The binder covers a patch of an ABM domain-containing protein where a helical stretch, studded with charged and polar side chains, meets a largely hydrophobic loop. It is a nanobody, and it reaches this surface with its three binding loops, CDR1 to CDR3, and part of its framework.

Target sequence: MITEIATLRIDSAKSAEFEAAVAAAATYFKADAGCHGMSLEKVIEDPGVYNLRVLWETVEAHTVGFRGSDNFQQWRALAGPFFIEPPKVVHCETVGNYF

Starting binder: EVQLAESGGGLVEPGGSLRLSCAASGRISDYDQLGWGRQAPGKQRELVATILDNGITAYVDSVKGRFTISRDNAKNTVYLQMNSLKPEDTAVYYCNADSYFLPKDEGQSWGQGTQVTVSS

Structure prediction before any mutation:
């Protein structure tokens, strides 16, 4: 299991529409066999910035499996129009769960 | 809008090596993900290797350890080094560029393909 953290920037005036679009797109992540969780975090200090957190079995489950699928195209169609700059993506290993 | 042209395919014996190249008409640094897909006879095209703009690479299990994707932004070129080739690697190989930021019909491009045949 690894965690994708995608930092997304949108026009903060469109936050409600964006959040609804991400919620609608969750089914496409859930349908992917390599995906095990998805959440969206809004950055309190910088309205319009979000972290999308996705649990993947592996990096290739994300970048090869999902990004190569029709499910990814559906996600991009819903959320992509809101992005005002390219998403910034990292993949993280959990080094500890402390409480 | 980026045009992609593959080269380097051919006939090779099992265990042999080939290096595929992909020349791009637009800047490959504009795409957050570059990759190689392949289409075997009677099968759907599938991505087998990817490289992100931050340098992270990923591979399907069937090619991991044998194939290496790389990029040269100065030459505007993506490469696939294929070692220890097997008959099951026989396919048309396609270069892929994708920009998450753009819609599918603007942000994703595939090349015309180059044939790789692994046969004795």
């Amino acid at each position: 299991m690894i965690t994708e953290i995608a930092t997304l920037r949108i026009d903060s005036a469109k936050s409600a529409e964006f959040e609804a679009a991400v919620a609608a797109a969750a089914t496409y992540f859930k349908a992917d066999a390599g995906c095990h969780g998805m959440s969206l975090e809004k950055v309190i200090e910088d309205p319009g910035v979000y972290n999308l957190r996705v649990l993947w079995e592996t990096v290739e489950a994300h970048t090869v499996g999902f990004r190569g699928s029709d499910n990814f195209q559906q996600w991009r169609a819903l959320a992509g129009p809101f992005f005002i700059e390219p998403p910034k993506v990292v993949h993280c290993e959990t080094v500890g769960n402390y409480f | 809008e980026v045009q992609l042209a593959e080269s380097g395919g051919g006939l090779v014996e099992p265990g042999g090596s080939l290096r595929l190249s992909c020349a791009a008409s637009g800047r490959i640094s504009d795409y957050d993900q570059l990759g190689w897909g392949r289409q075997a006879p009677g099968k759907q095209r599938e991505l087998v290797a990817t490289i992100l703009d931050n340098g992270i690479t990923a591979y399907v299990d069937s090619v991991k350890g044998r194939f290496t994707i790389s990029r040269d932004n100065a030459k505007n070129t993506v490469y696939l080094q294929m070692n220890s080739l097997k008959p099951e690697d026989t396919a048309v190989y396609y270069c892929n560029a994708d920009s998450y930021f753009l819609p599918k019909d603007e942000g994703q491009s595939w090349g015309q393909g180059t044939q790789v045949t692994v046969s004795s």

Every structure and outcome here is computed from modelled interfaces, and none is measured. Residues are numbered sequentially along each chain, without an antibody numbering scheme. In each step, a script mutates the running best binder, and the variant is compared with that design.

## Step 1: Q33L/E106A

The binder's Gln33, in CDR1, rests against target Thr63 and Arg67 and hydrogen-bonds to the Thr63 backbone. Its Glu106, in CDR3, has no lasting contact. What happens with leucine and alanine in their places?

Prediction: The modelled interaction gets stronger, and this becomes the running best. Leu33 touches only Arg67, while binder Thr50 takes up a bond to the Thr63 backbone. Binder Leu47 meets target Gly68, and binder Asp98 trades its salt bridge with target Arg67 for a hydrogen bond to Gln73. Leucine may suit arginine's hydrocarbon stem, though either mutation could be responsible.

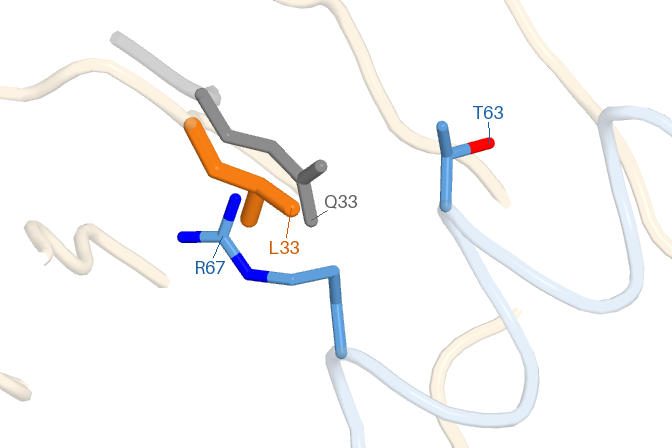
Q33L beside target Thr63 and Arg67, with the old side chain gray, the new one orange and target residues blue. Each close-up shows one of several predicted models, with close polar atoms joined by dashes; some don't hold up in repeat predictions, and the text doesn't count them.

## Step 2: L33N/G107K

Binder Leu33 now leans on target Arg67, and binder Gly107 only grazes target Arg76. How do a small amide and a lysine compare?

Prediction: The variant scores below the running best. Asn33 keeps the Arg67 contact and bonds to the target's Thr63 backbone, but binder Thr50 loses its own bond there. Lys107 still only grazes Arg76, and binder Asp61 approaches target Glu60. One bond seems merely to replace another, while like charges may add a cost.

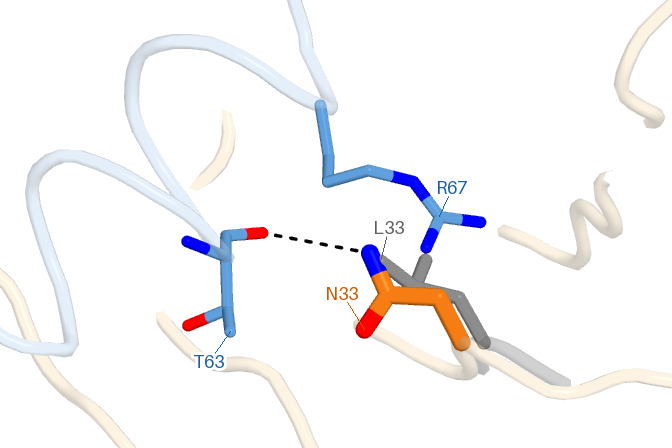
L33N with target Thr63 and Arg67.

## Step 3: L33V/T50N/L52F

The binder's Leu33 touches target Arg67, its Thr50 engages the Thr63 backbone and Val64, and its Leu52 lies against Thr63. What comes of reshaping all three?

Prediction: Predicted affinity is much lower, and the binder cannot be placed reliably. A tight fit against the helix may be disturbed, but there are no dependable contacts to show how.

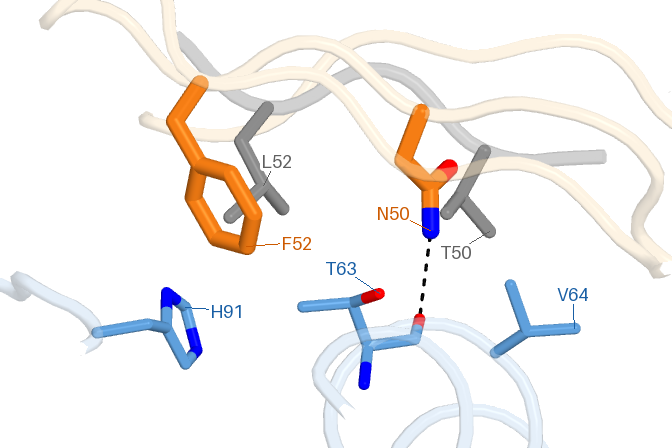
T50N and L52F with target Thr63, Val64 and His91.

## Step 4: T50H/D98W

Binder Thr50 sits at target Thr63 and Val64, while binder Asp98 hydrogen-bonds to target Gln73 and forms a salt bridge with Arg76. How do aromatic rings fare at these sites?

Prediction: The pair is computed to be highly unfavorable, leaving the binding geometry uncertain. Both side chains grow, and tryptophan cannot form a salt bridge, so crowding and lost charge pairing are plausible causes.

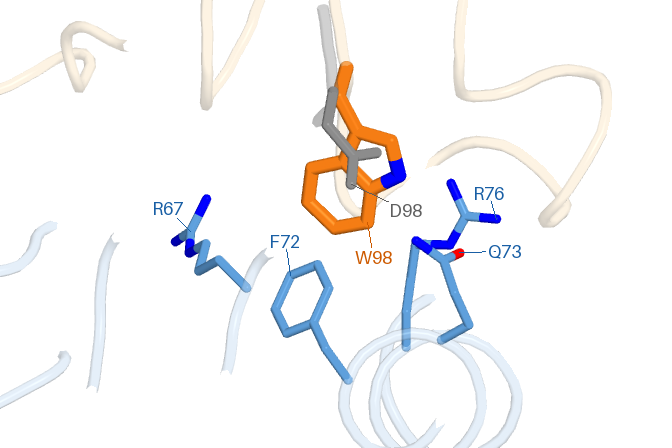
D98W among target Arg67, Phe72, Gln73 and Arg76.

## Step 5: S29E/A58Y/Y100E

The binder's Ser29 has no regular partner, and its Ala58 touches target Glu60. Its Tyr100 lies among target Phe72, Trp75, Phe83 and Pro87, hydrogen-bonding to Trp75. What do two glutamates and a new tyrosine do?

Prediction: The predicted effect is positive, and all three are carried forward. Tyr58 spreads across target Val59, Glu60 and Thr63. Glu100 keeps the Trp75 bond and still touches Phe72, Phe83 and Pro87, while Glu29 stays free. Binder Val60 and Gln108 gain contacts with target Val64 and Gln73 respectively, and binder Leu52 leaves Thr63. Tyrosine's wider coverage may help, but its share is not isolated.

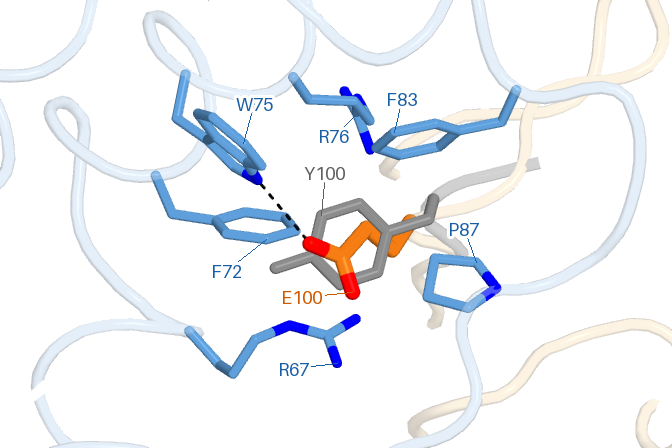
Y100E among target Arg67, Phe72, Trp75, Arg76, Phe83 and Pro87.

## Step 6: L33N/Y58I/E100K

The binder's Leu33 meets target Arg67, its Tyr58 covers Val59, Glu60 and Thr63, and its Glu100 bonds to Trp75. What follows from an amide, a branched chain and a reversed charge?

Prediction: The modelled interaction gets much weaker, with no trustworthy arrangement of the two proteins. Lysine cannot accept a hydrogen bond from tryptophan, which may compound the loss of the Tyr58 ring.

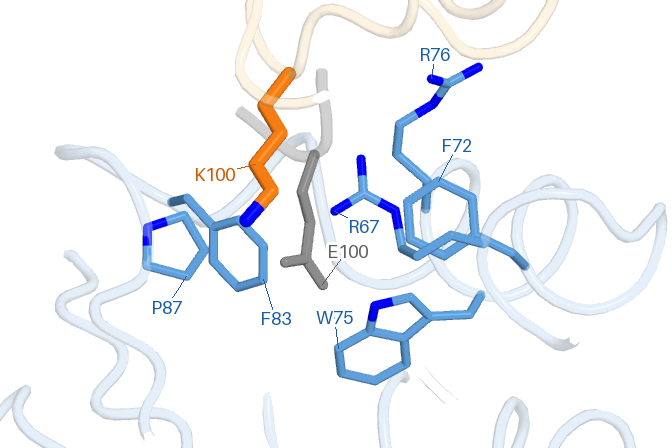
E100K, laid onto the earlier design's pose, with target Arg67, Phe72, Trp75, Arg76, Phe83 and Pro87.

## Step 7: Y58F/F101I/L102S

Binder Tyr58 covers target Val59, Glu60 and Thr63, and binder Phe101 lies along target Phe83, Ile84, Glu85 and Pro86. Neighboring binder Leu102 has no stable contact. What if all three are trimmed?

Prediction: This design scores far below the running best. Phe58 keeps tyrosine's partners and Ser102 finds none, but Ile101 reaches only Glu85 and Pro86. Reduced coverage of the loop is the visible suspect, although the other mutations may contribute.

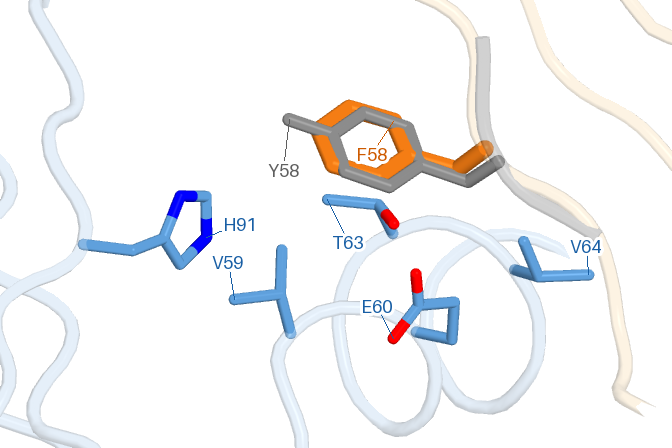
Y58F with target Val59, Glu60, Thr63, Val64 and His91.

## Step 8: F101V/L102I

Binder Phe101 spans the target loop from Phe83 to Pro86, while binder Leu102 lacks a consistent partner. How do valine and isoleucine serve here?

Prediction: Predicted affinity is lower. Val101 touches only Pro86, and although Ile102 gains a contact with target Arg76, the pair falls short. A small branched side chain probably cannot replace the broad face of a ring.

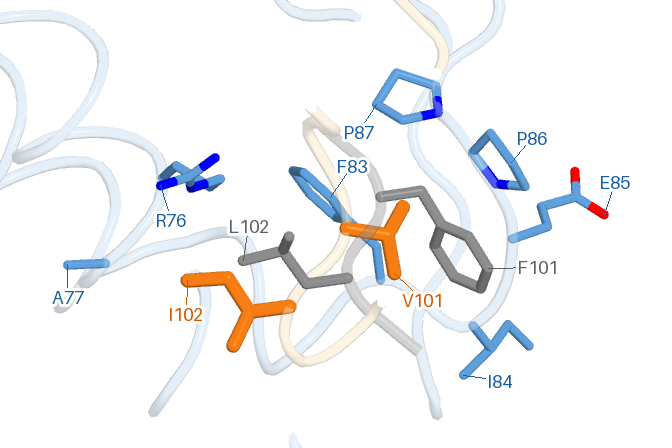
F101V and L102I with target Arg76, Ala77 and Phe83 through Pro87.

## Step 9: L33Q/L102S

Binder Leu33 rests on target Arg67, and binder Leu102 makes no persistent contact. What does restoring the original glutamine do alongside a serine?

Prediction: The predicted effect is strongly negative. Gln33 still meets Arg67 and Ser102 remains unengaged, yet binder Thr50 loses its hold on target Thr63 and Val64, and binder Tyr58 leaves target Glu60. The cost may be indirect, arising from how CDR2 sits on the helix.

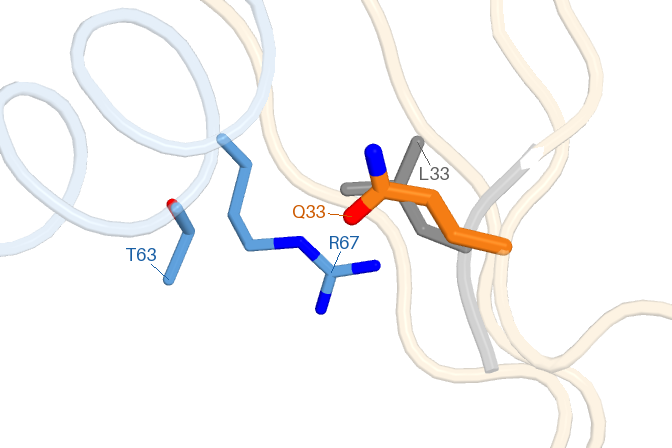
L33Q beside target Thr63 and Arg67.

## Step 10: S99G/Q108T

Binder Ser99 makes a backbone hydrogen bond with target Arg76, and binder Gln108 lies against target Gln73. Does shortening them matter?

Prediction: The variant scores far below the running best, and its position on the target is unresolved. Glycine can still make backbone bonds, but its flexibility might loosen CDR3, and threonine might not reach Gln73.

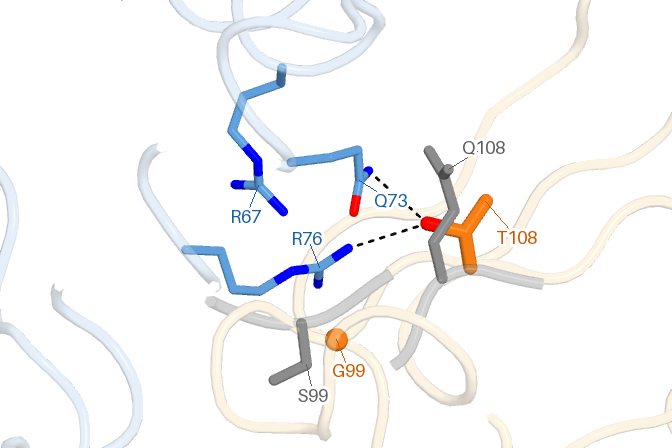
S99G and Q108T with target Arg67, Gln73 and Arg76.

## Step 11: Y58D/E100P

Binder Tyr58 contacts target Val59, Glu60 and Thr63. Binder Glu100 bonds to target Trp75 amid Phe72, Phe83 and Pro87. How are aspartate and proline received?

Prediction: They are computed to be very unfavorable. Asp58 hydrogen-bonds to Thr63 but loses Val59 and puts a negative charge beside Glu60. Pro100 retains only Pro87, and binder Thr50 loses its bond to the Thr63 backbone. Repulsion and lost contacts probably both count.

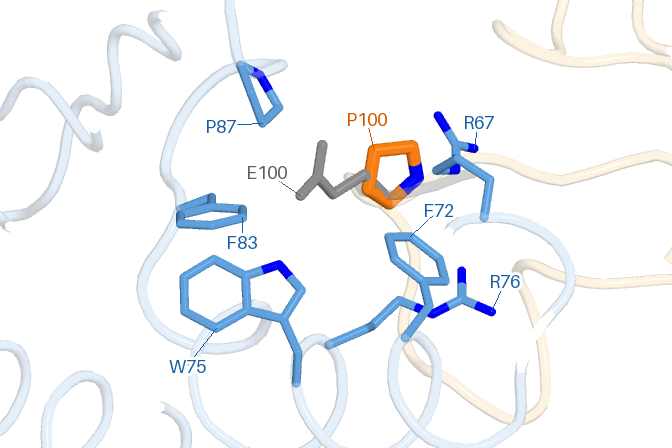
E100P among target Arg67, Phe72, Trp75, Arg76, Phe83 and Pro87.

## Step 12: D32G/D98R

Binder Asp32 forms a salt bridge with target Arg67, and binder Asp98 pairs with target Arg76 and bonds to Gln73. What happens when glycine and arginine take over?

Prediction: Predicted affinity is far lower, and no convincing docked arrangement emerges. Both target arginines lose their acidic partners, and the binder's new arginine would probably repel them.

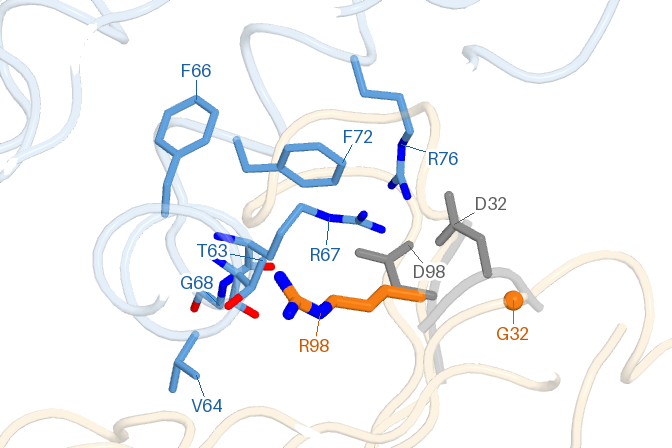
D32G and D98R, laid onto the earlier design's pose, with target residues including Arg67, Phe72 and Arg76.

## Step 13: D32Y/Y59H

Binder Asp32 pairs with target Arg67, whereas binder Tyr59 just brushes target Glu60 and Val64. What do tyrosine and histidine offer?

Prediction: The modelled interaction gets far weaker, and the binder's placement is doubtful. Tyrosine can stack against arginine, but that may be a poor substitute for a salt bridge here. His59 could also contribute.

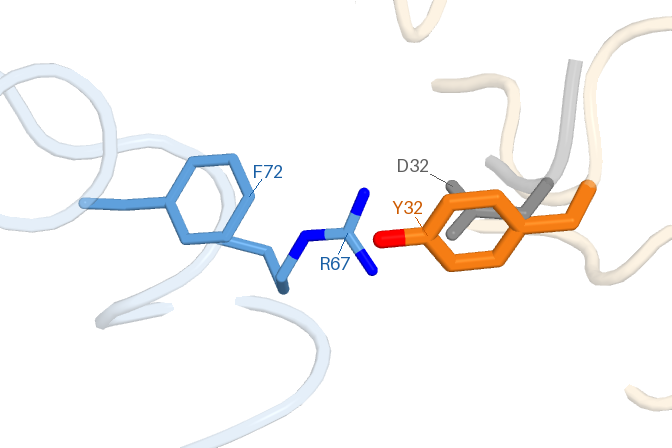
D32Y, laid onto the earlier design's pose, beside target Arg67 and Phe72.

## Step 14: D32N/E100D/F101H

The binder's Asp32 pairs with target Arg67, its Glu100 bonds to Trp75, and its Phe101 covers Phe83 through Pro86. What if each becomes a residue of similar shape?

Prediction: The combination is computed to be strongly unfavorable, and its contacts cannot be read with confidence. Asparagine drops a charge, aspartate shortens the reach and histidine makes the ring more polar. Any of these could matter.

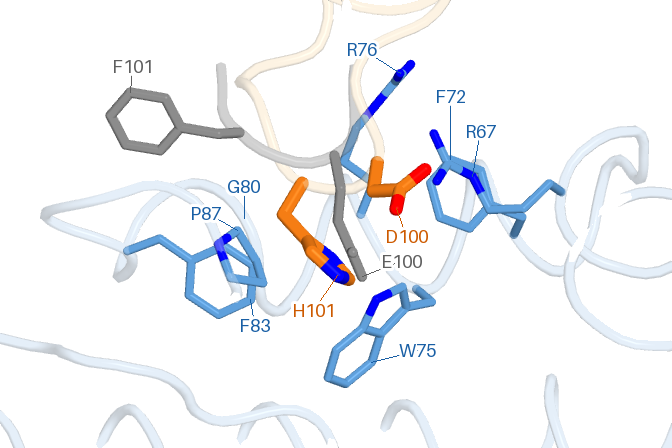
E100D and F101H, laid onto the earlier design's pose, with target residues including Phe72, Trp75, Phe83 and Pro87.

## Step 15: Y58L/E100M/F101D

The binder's Tyr58 covers the target helix around Glu60, its Glu100 bonds to Trp75, and its Phe101 lines the loop. How does this reshuffling of charge and hydrophobicity fare?

Prediction: It scores far below the running best, without a dependable model of the complex. Methionine is a poor hydrogen-bond acceptor, and Asp101 would bring a negative charge near target Glu85, though neither explanation can be confirmed.

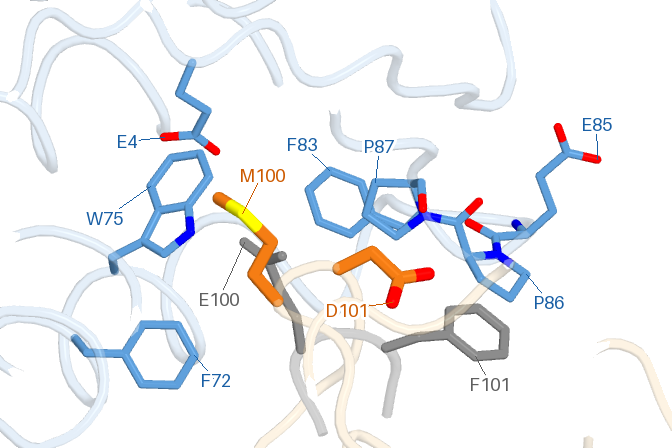
E100M and F101D with target residues including Trp75, Phe83, Glu85 and Pro86.

## Step 16: I56R/D105S

Neither binder Ile56, in CDR2, nor binder Asp105, in CDR3, touches the target consistently. What is the effect of arginine and serine?

Prediction: Predicted affinity is higher, and the variant becomes the running best. Neither new residue makes a lasting contact, so the contacts do not explain the gain.

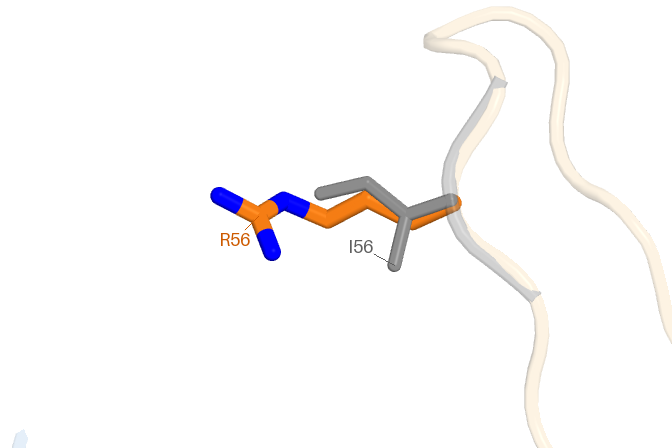
I56R, with no target residue near enough to be drawn.

## Step 17: D98E/F101M

Binder Asp98 engages target Gln73 and Arg76, and binder Phe101 covers target Phe83 through Pro86. How do a longer acid and a flexible hydrophobic chain compare?

Prediction: The predicted effect is negative. Glu98 keeps both partners and adds target Phe72, while Met101 touches the same loop residues. Binder Leu102 gains a backbone bond with Arg76, and binder Lys104 replaces Gln108 against Gln73. These contacts show no clear cause, though more flexible side chains may cost more to hold in place.

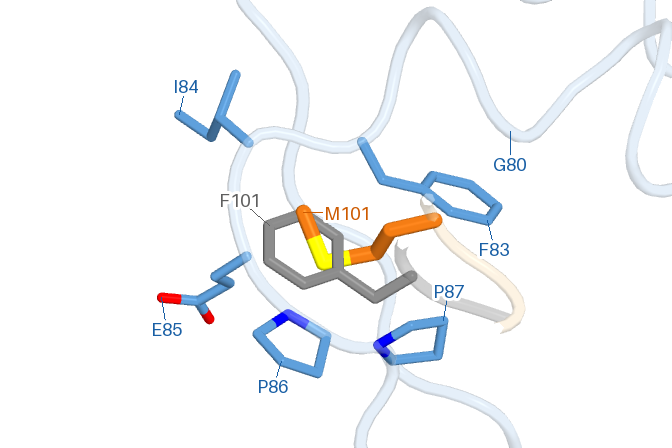
F101M with target Gly80 and Phe83 through Pro87.

## What this target wants

The best design overall comes from step 16 and carries S29E/Q33L/I56R/A58Y/Y100E/D105S/E106A. It scores far above the start, and its interface is predicted with confidence.

Final binder: EVQLAESGGGLVEPGGSLRLSCAASGRIEDYDLLGWGRQAPGKQRELVATILDNGRTYYVDSVKGRFTISRDNAKNTVYLQMNSLKPEDTAVYYCNADSEFLPKSAGQSWGQGTQVTVSS

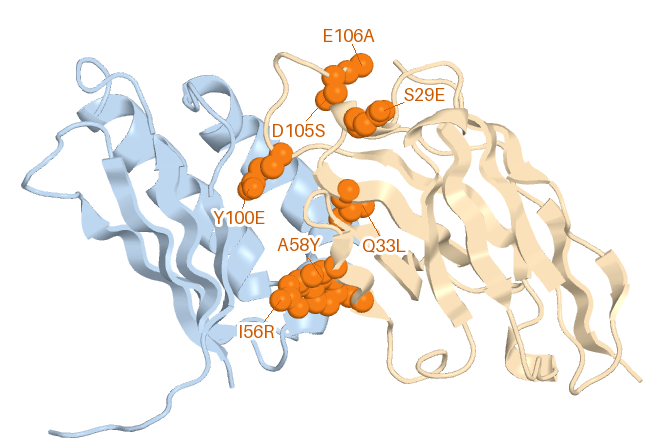
The final complex, with the target pale blue, the binder pale orange and side chains that differ from the start as orange spheres.

The predictions favor short acids facing the target's arginines: binder Asp32 for Arg67, and binder Asp98 for Arg76 and Gln73. Along the helix, they favor the binder's Leu33 against target Arg67, its compact Thr50 at Thr63 and Val64, and its broad Tyr58 over Val59, Glu60 and Thr63. Binder Lys64 also pairs with Glu60, though it is never varied.

In CDR3, they favor a residue at binder position 100 that can reach and hydrogen-bond to target Trp75, as glutamate and tyrosine do, and a phenylalanine at 101 to cover the target loop. Binder Ser99, Leu102 and Gln108 complete the contacts around target Arg76 and Gln73.

Because every step combines mutations, these preferences remain inferences. Within that limit, the predictions argue against removing the arginines' acidic partners, enlarging binder position 50, placing an acid at 58 or giving up the phenyl ring at 101.